The target is the bacterial HTH-type transcriptional regulator AdhR.

Target sequence: MSKSYSIGEVATMTKLSIPTIRYYDKEGLIPELKKDASGARCFDDQNLGALEMIECLKTAGMSIKDIKTFMQWNLEGDTTLKKRRDFFDQLHVTVLAQMAAYNEPR

Starting minibinder: MKKEISIKIIKELFEELKKLLKEVKKLPKESGEDKSLAYLLRALDYYLYDIEKLINEEDDEEINKIIAKRIKELIKQLKKMKKRLESE

This is the structural model for those sequences.
Amino acid sequence: MSKSYSIGEVATMTKLSIPTIRYYDKEGLIPELKKDASGARCFDDQNLGALEMIECLKTAGMSIKDIKTFMQWNLEGDTTLKKRRDFFDQLHVTVLAQMAAYNEPR
Amino acid sequence: MKKEISIKIIKELFEELKKLLKEVKKLPKESGEDKSLAYLLRALDYYLYDIEKLINEEDDEEINKIIAKRIKELIKQLKKMKKRLESE
């Protein structure tokens, strides 16, 4: 039996603000997000995984547009790997810079 | 011949990178930095997944050189991060 979570429960579980979660949904970043009969968002475990992935990519410095493209390609699987190569450079530069910043002496 | 050697070297580097990432993830972290660092390390997981697919599906010499350089840069930073976390 799949578990369904309200947006408030998701915000607590992910430590994301409700406006942030709504923004991600508005931008189309959360694939297959369902709504109940009243129109309220119903998150499943796959949607929680998507939110975590979005946060990781955003922290790595990817734009919302690029994150949306990546999430779509990731949903399609390995057949999109060549298309994802164009994001490879941006992700590397950003992740490397953040690692270097963490490793700087204090 | 040169391509085979380059691919073997890249795969060895990639395995070292994966091992280092696992080790860094297991080290204790200060609570004030845990969320940002955790997200960064998870972003590395996604990056490594893409690198692995590129290594296995692409045999372009120019791309392989870029991949090898990038893996070495990540290994360098992970080793620094590991040393910092172990000393604290």

All structures and binding effects here are predictions from computer-generated interfaces, not measurements.

The first mutant is Y47Q, in the binder's second helix. The starting design has no reliable pose, so Tyr47 has no assignable partners. The mutant is probably indistinguishable from the starting design. Gln47 lies against target Leu91 and Val95, but with no evident benefit, and the starting sequence remains the working design.

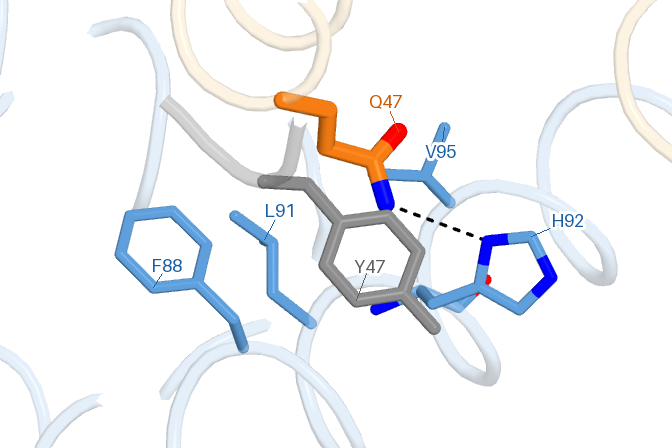
Y47Q near target Phe88, Leu91, His92 and Val95, with the old side chain gray, the new one orange and the target's residues blue. These views use one predicted model apiece and draw its polar contacts as dashes; a bond that most other predictions lack is treated as absent in the text.

E30K reverses the charge of a binder loop residue whose contacts are likewise unknown. The mutant is predicted to be a comparable binder. Its placement stays uncertain, and the substitution is dropped.

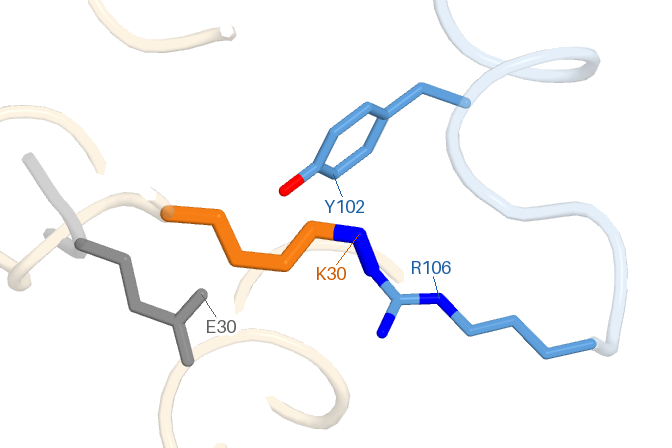
E30K with target Tyr102 and Arg106.

L54Y replaces a leucine in the second helix, again without known partners. It probably leaves the binder gripping the target more tightly. Tyr54 rests against target Leu81 and Arg85 and hydrogen-bonds to the arginine. A ring tipped with a hydroxyl suits such a partly greasy, partly polar patch and may help settle the pose. L54Y enters the working design.

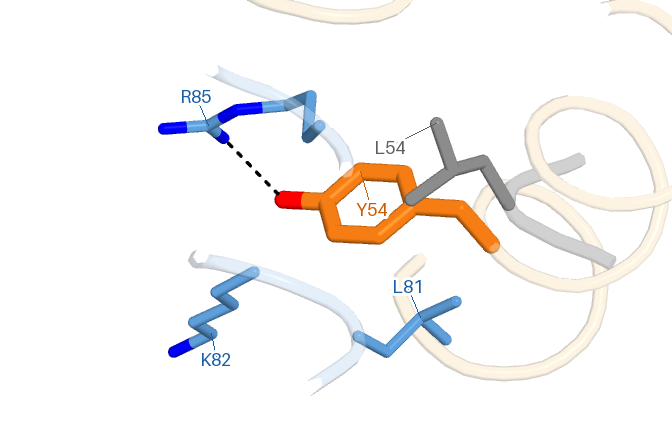
L54Y with target Leu81, Lys82 and Arg85, the old binder laid onto the new pose.

Y39H shrinks a second-helix ring that touches target Glu55, Cys56 and Thr59. Introducing it leaves predicted affinity about the same. His39 keeps Cys56 and Thr59, while binder Leu40 gains target Ala60 and binder Tyr54 gains target Lys82. A smaller ring seems adequate, but it is not adopted.

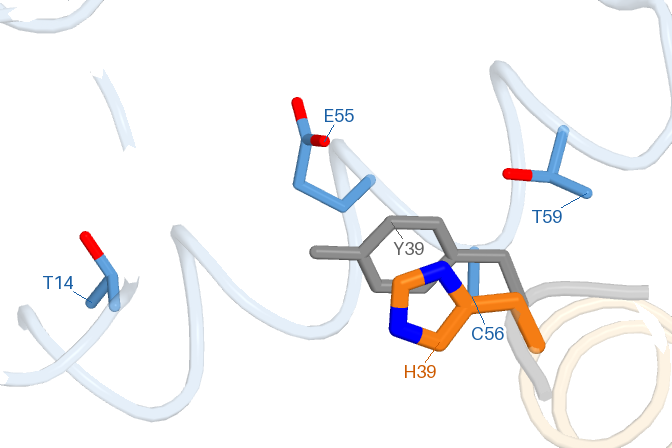
Y39H with target Thr14, Glu55, Cys56 and Thr59.

Y46I alters a second-helix tyrosine lying against target Met53 and Cys56. Binding is probably on a par with the working design. Ile46 keeps both partners, and binder Ile51 picks up target Phe88. Either side chain apparently supplies enough nonpolar surface for these sulfur-containing residues, and Tyr46 stays.

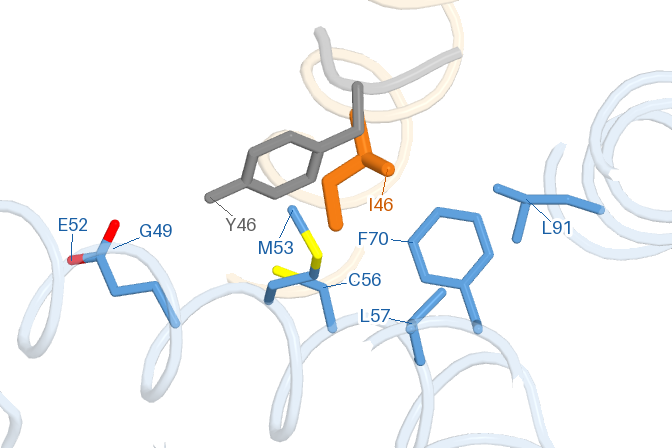
Y46I amid target residues including Glu52, Met53 and Cys56.

K80A trims a third-helix lysine that touches target Asn103. The mutant is expected to bind comparably. Ala80 still reaches Asn103, and binder Leu74 adds target Leu96. The lysine's length and charge seem to contribute little, and the working design is unchanged.

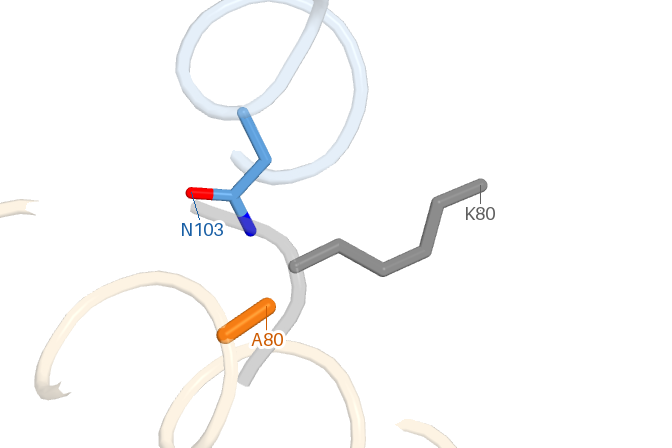
K80A with target Asn103.

Y39E puts an acid in place of the binder ring that meets target Glu55, Cys56 and Thr59. It probably loosens binding. The complex can no longer be modelled reliably, so the reason is a guess: unlike histidine, glutamate gives up the ring and may repel Glu55. Tyr39 is retained.

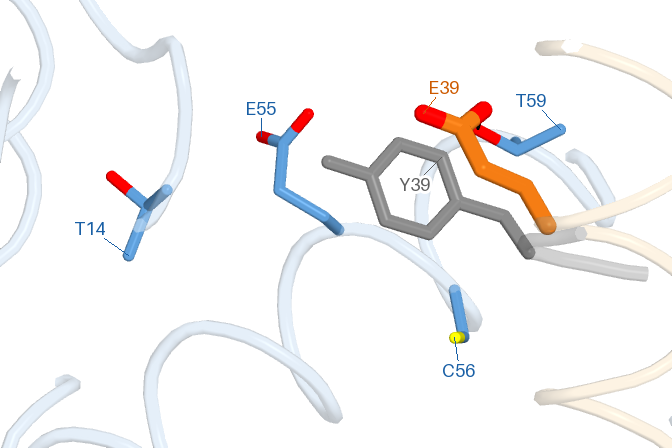
Y39E with target Thr14, Glu55, Cys56 and Thr59.

E58D shortens a binder loop residue that has no consistent contact with the target. Introducing it decreases predicted affinity. The pose becomes uncertain, which the contacts do not explain, and Glu58 stays.

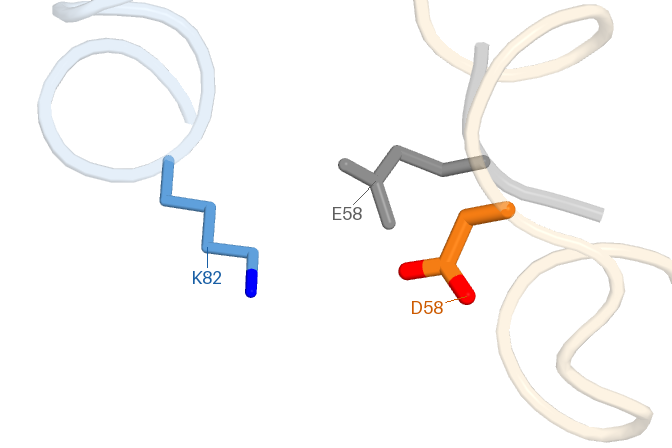
E58D with target Lys82.

L74Y enlarges a third-helix leucine that touches target His92. The mutant is probably tighter than the working design. Tyr74 hydrogen-bonds to His92 and extends across target Leu96 and Met99. Elsewhere, binder Tyr54 gains target Lys82, while binder Tyr47 and Gln77 lose target His92 and Leu96, respectively. The ring likely pays off by covering a nonpolar stretch while satisfying the histidine. L74Y is carried forward.

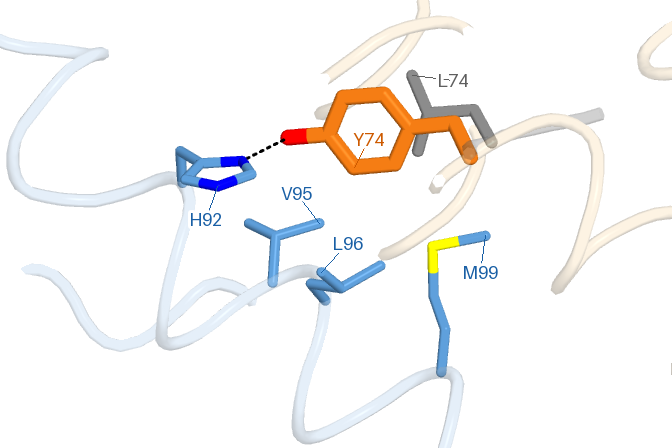
L74Y with target His92, Val95, Leu96 and Met99.

L37Y changes a second-helix leucine that leans on target Tyr102. The mutant is a comparable binder in the prediction. Tyr37 has the same partner, and binder Glu73 gains a hydrogen bond to target His92. The larger side chain finds no additional surface, which may be why it adds nothing. Leu37 is kept.

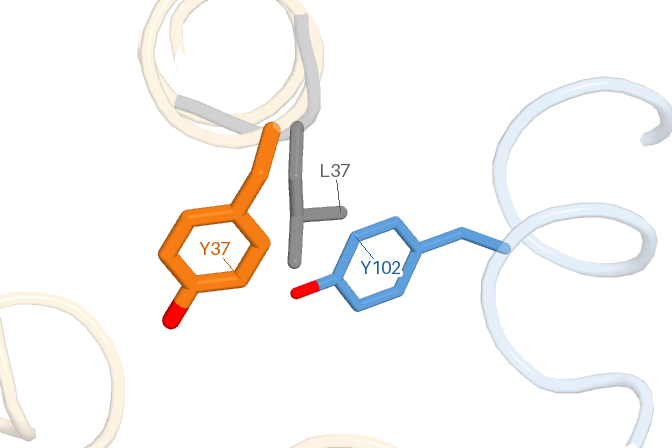
L37Y with target Tyr102.

R70H replaces a third-helix arginine that touches target Asp89 and His92 and forms a salt bridge with the aspartate. It probably tightens binding. His70 keeps both neighbors without the salt bridge. Binder Glu73 now contacts and hydrogen-bonds to target His92, and binder Glu33 meets target Tyr102, although binder Tyr54 loses its hydrogen bond to target Arg85. The compact ring may let the helix sit better, since the Glu73 hydrogen bond also appeared with L37Y and brought no gain there. R70H joins the working design.

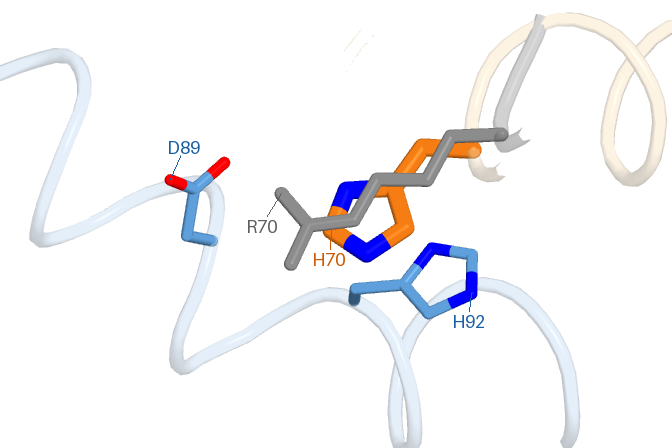
R70H with target Asp89 and His92.

L40I swaps a second-helix leucine, set against target Gln98, Met99 and Tyr102, for its isomer. Introducing it sharply decreases predicted affinity. Ile40 has the same partners, but contacts shift along the helix. Binder Arg42, Tyr46 and Tyr47 gain target Glu52, Gly49 and Leu91, respectively, while binder Tyr39, Asp50 and Ile51 lose target Cys56, Leu81 and Arg85. Branching next to the backbone may fit poorly here and displace the helix. Leu40 stays.

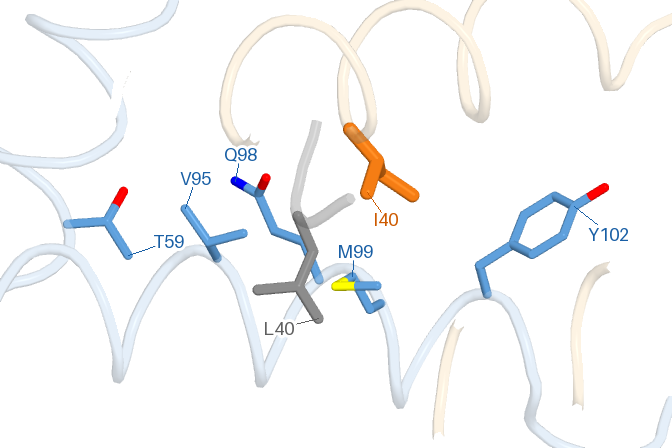
L40I with target Thr59, Val95, Gln98, Met99 and Tyr102.

R84K exchanges one basic residue for another in the third helix, where the arginine touches target Asn103. The mutant is probably indistinguishable from the working design. Lys84 instead hydrogen-bonds to the backbone of target Tyr102 and Glu104. Either flexible side chain seems to serve at this edge, so the arginine remains.

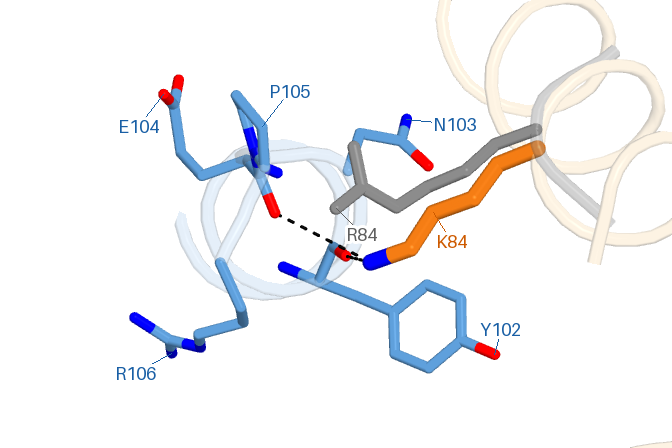
R84K with target Tyr102, Asn103, Glu104, Pro105 and Arg106.

S36T adds a methyl group to a second-helix serine that only grazes target Thr59 and Tyr102. The mutant is predicted to bind comparably. Thr36 brushes just Thr59, probably too lightly to matter, and is not adopted.

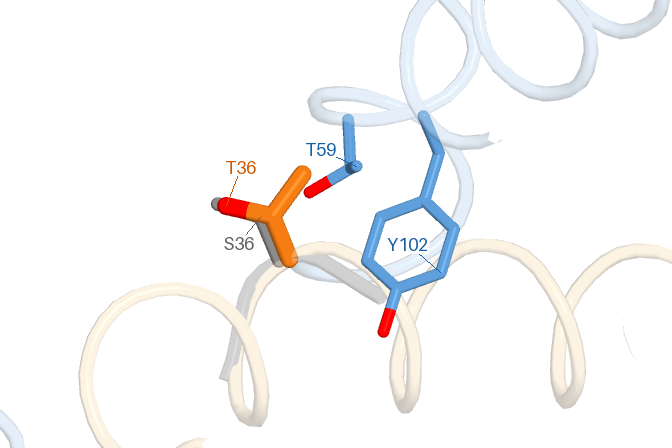
S36T with target Thr59 and Tyr102.

Y74Q replaces the binder tyrosine that hydrogen-bonds to target His92 and now also covers Val95, Leu96 and Met99. It probably leaves the binder holding the target far less tightly. Gln74 keeps the hydrogen bond and Met99 but loses Val95 and Leu96. Binder Gln77 takes up target Leu96, binder Ile51 moves from target Arg85 to Phe88, and binder Glu73 no longer rests against target His92. With leucine also inferior here, the tyrosine's value likely depends on its broad ring, as the hydrogen bond alone is not enough. Tyr74 is retained.

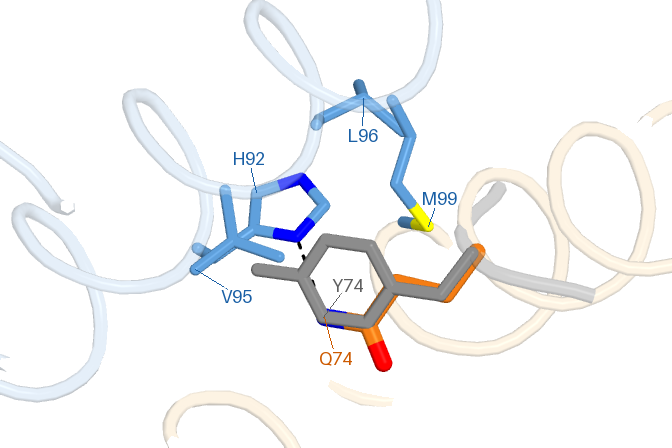
Y74Q with target His92, Val95, Leu96 and Met99.

A43V enlarges a second-helix alanine facing target Cys56. Introducing it increases predicted affinity. Val43 still touches Cys56, while binder Arg42 gains target Glu52, binder Asp50 gains target Arg84, and binder Tyr46 hydrogen-bonds to the backbone of target Met53. Valine probably fills spare room and seats the helix more snugly. A43V is carried forward.

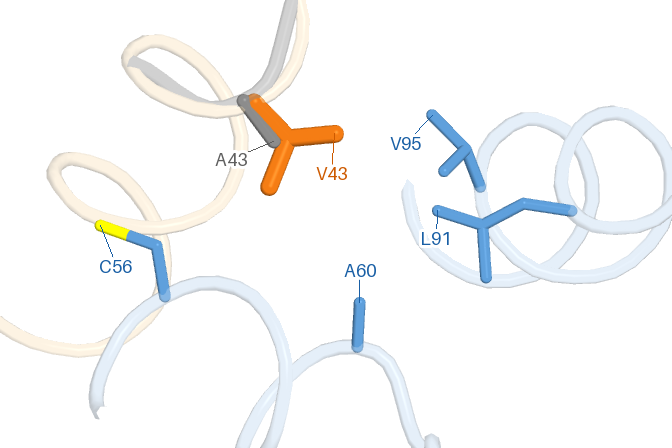
A43V with target Cys56, Ala60, Leu91 and Val95.

Y39H returns in this updated background, where binder Tyr39 still touches target Glu55, Cys56 and Thr59. Binding is probably on a par with the working design. His39 keeps these partners and hydrogen-bonds to Thr59, while binder Tyr46 loses a hydrogen bond to target Glu52. The two rings again appear interchangeable, and Tyr39 stays.

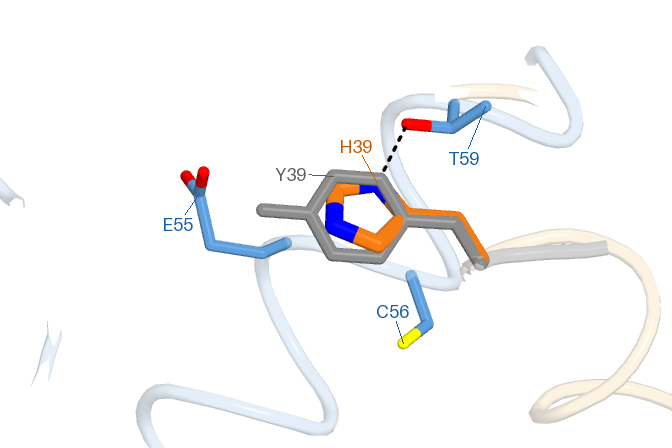
Y39H with target Glu55, Cys56 and Thr59.

The best design overall carries A43V/L54Y/R70H/L74Y. It is predicted to bind far better than the starting design, and its interface is modelled with confidence.

Final sequence: MKKEISIKIIKELFEELKKLLKEVKKLPKESGEDKSLAYLLRVLDYYLYDIEKYINEEDDEEINKIIAKHIKEYIKQLKKMKKRLESE

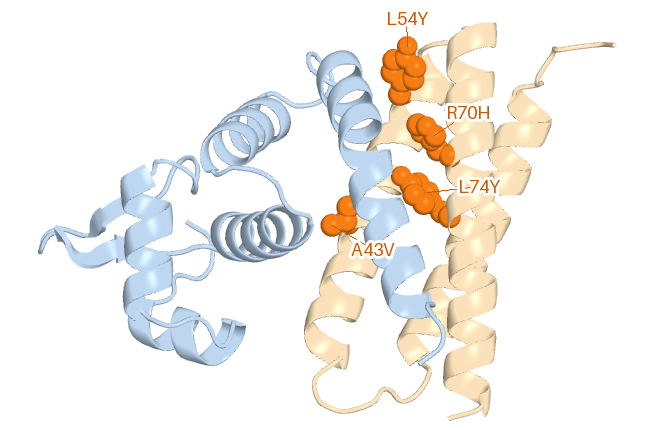
The final complex, with the target pale blue, the binder pale orange and the side chains that differ from the start as orange spheres.

The predictions favor a binder whose second and third helices lay well-fitted rings and nonpolar side chains against the target's helices. Tyrosine suits binder position 54, against target Leu81, Lys82 and Arg85, and position 74, across target His92, Leu96 and Met99. Binder position 40 prefers leucine beside target Gln98 and Met99, position 43 prefers valine to alanine at target Cys56, and position 70 does better with histidine than with a salt-bridging arginine at target Asp89. Position 39 accepts either tyrosine or histidine. Salt bridges from binder Glu33, Arg42, Asp50 and Lys53 to target Arg106, Glu52, Arg84 and Asp78, respectively, complete the modelled interface, though their individual worth is untested.

Binder positions 36, 37, 46, 80 and 84 tolerate the substitutions tried without gaining from them. The predictions disfavor glutamate at 39, aspartate at 58 and, most strongly, isoleucine at 40 and glutamine at 74.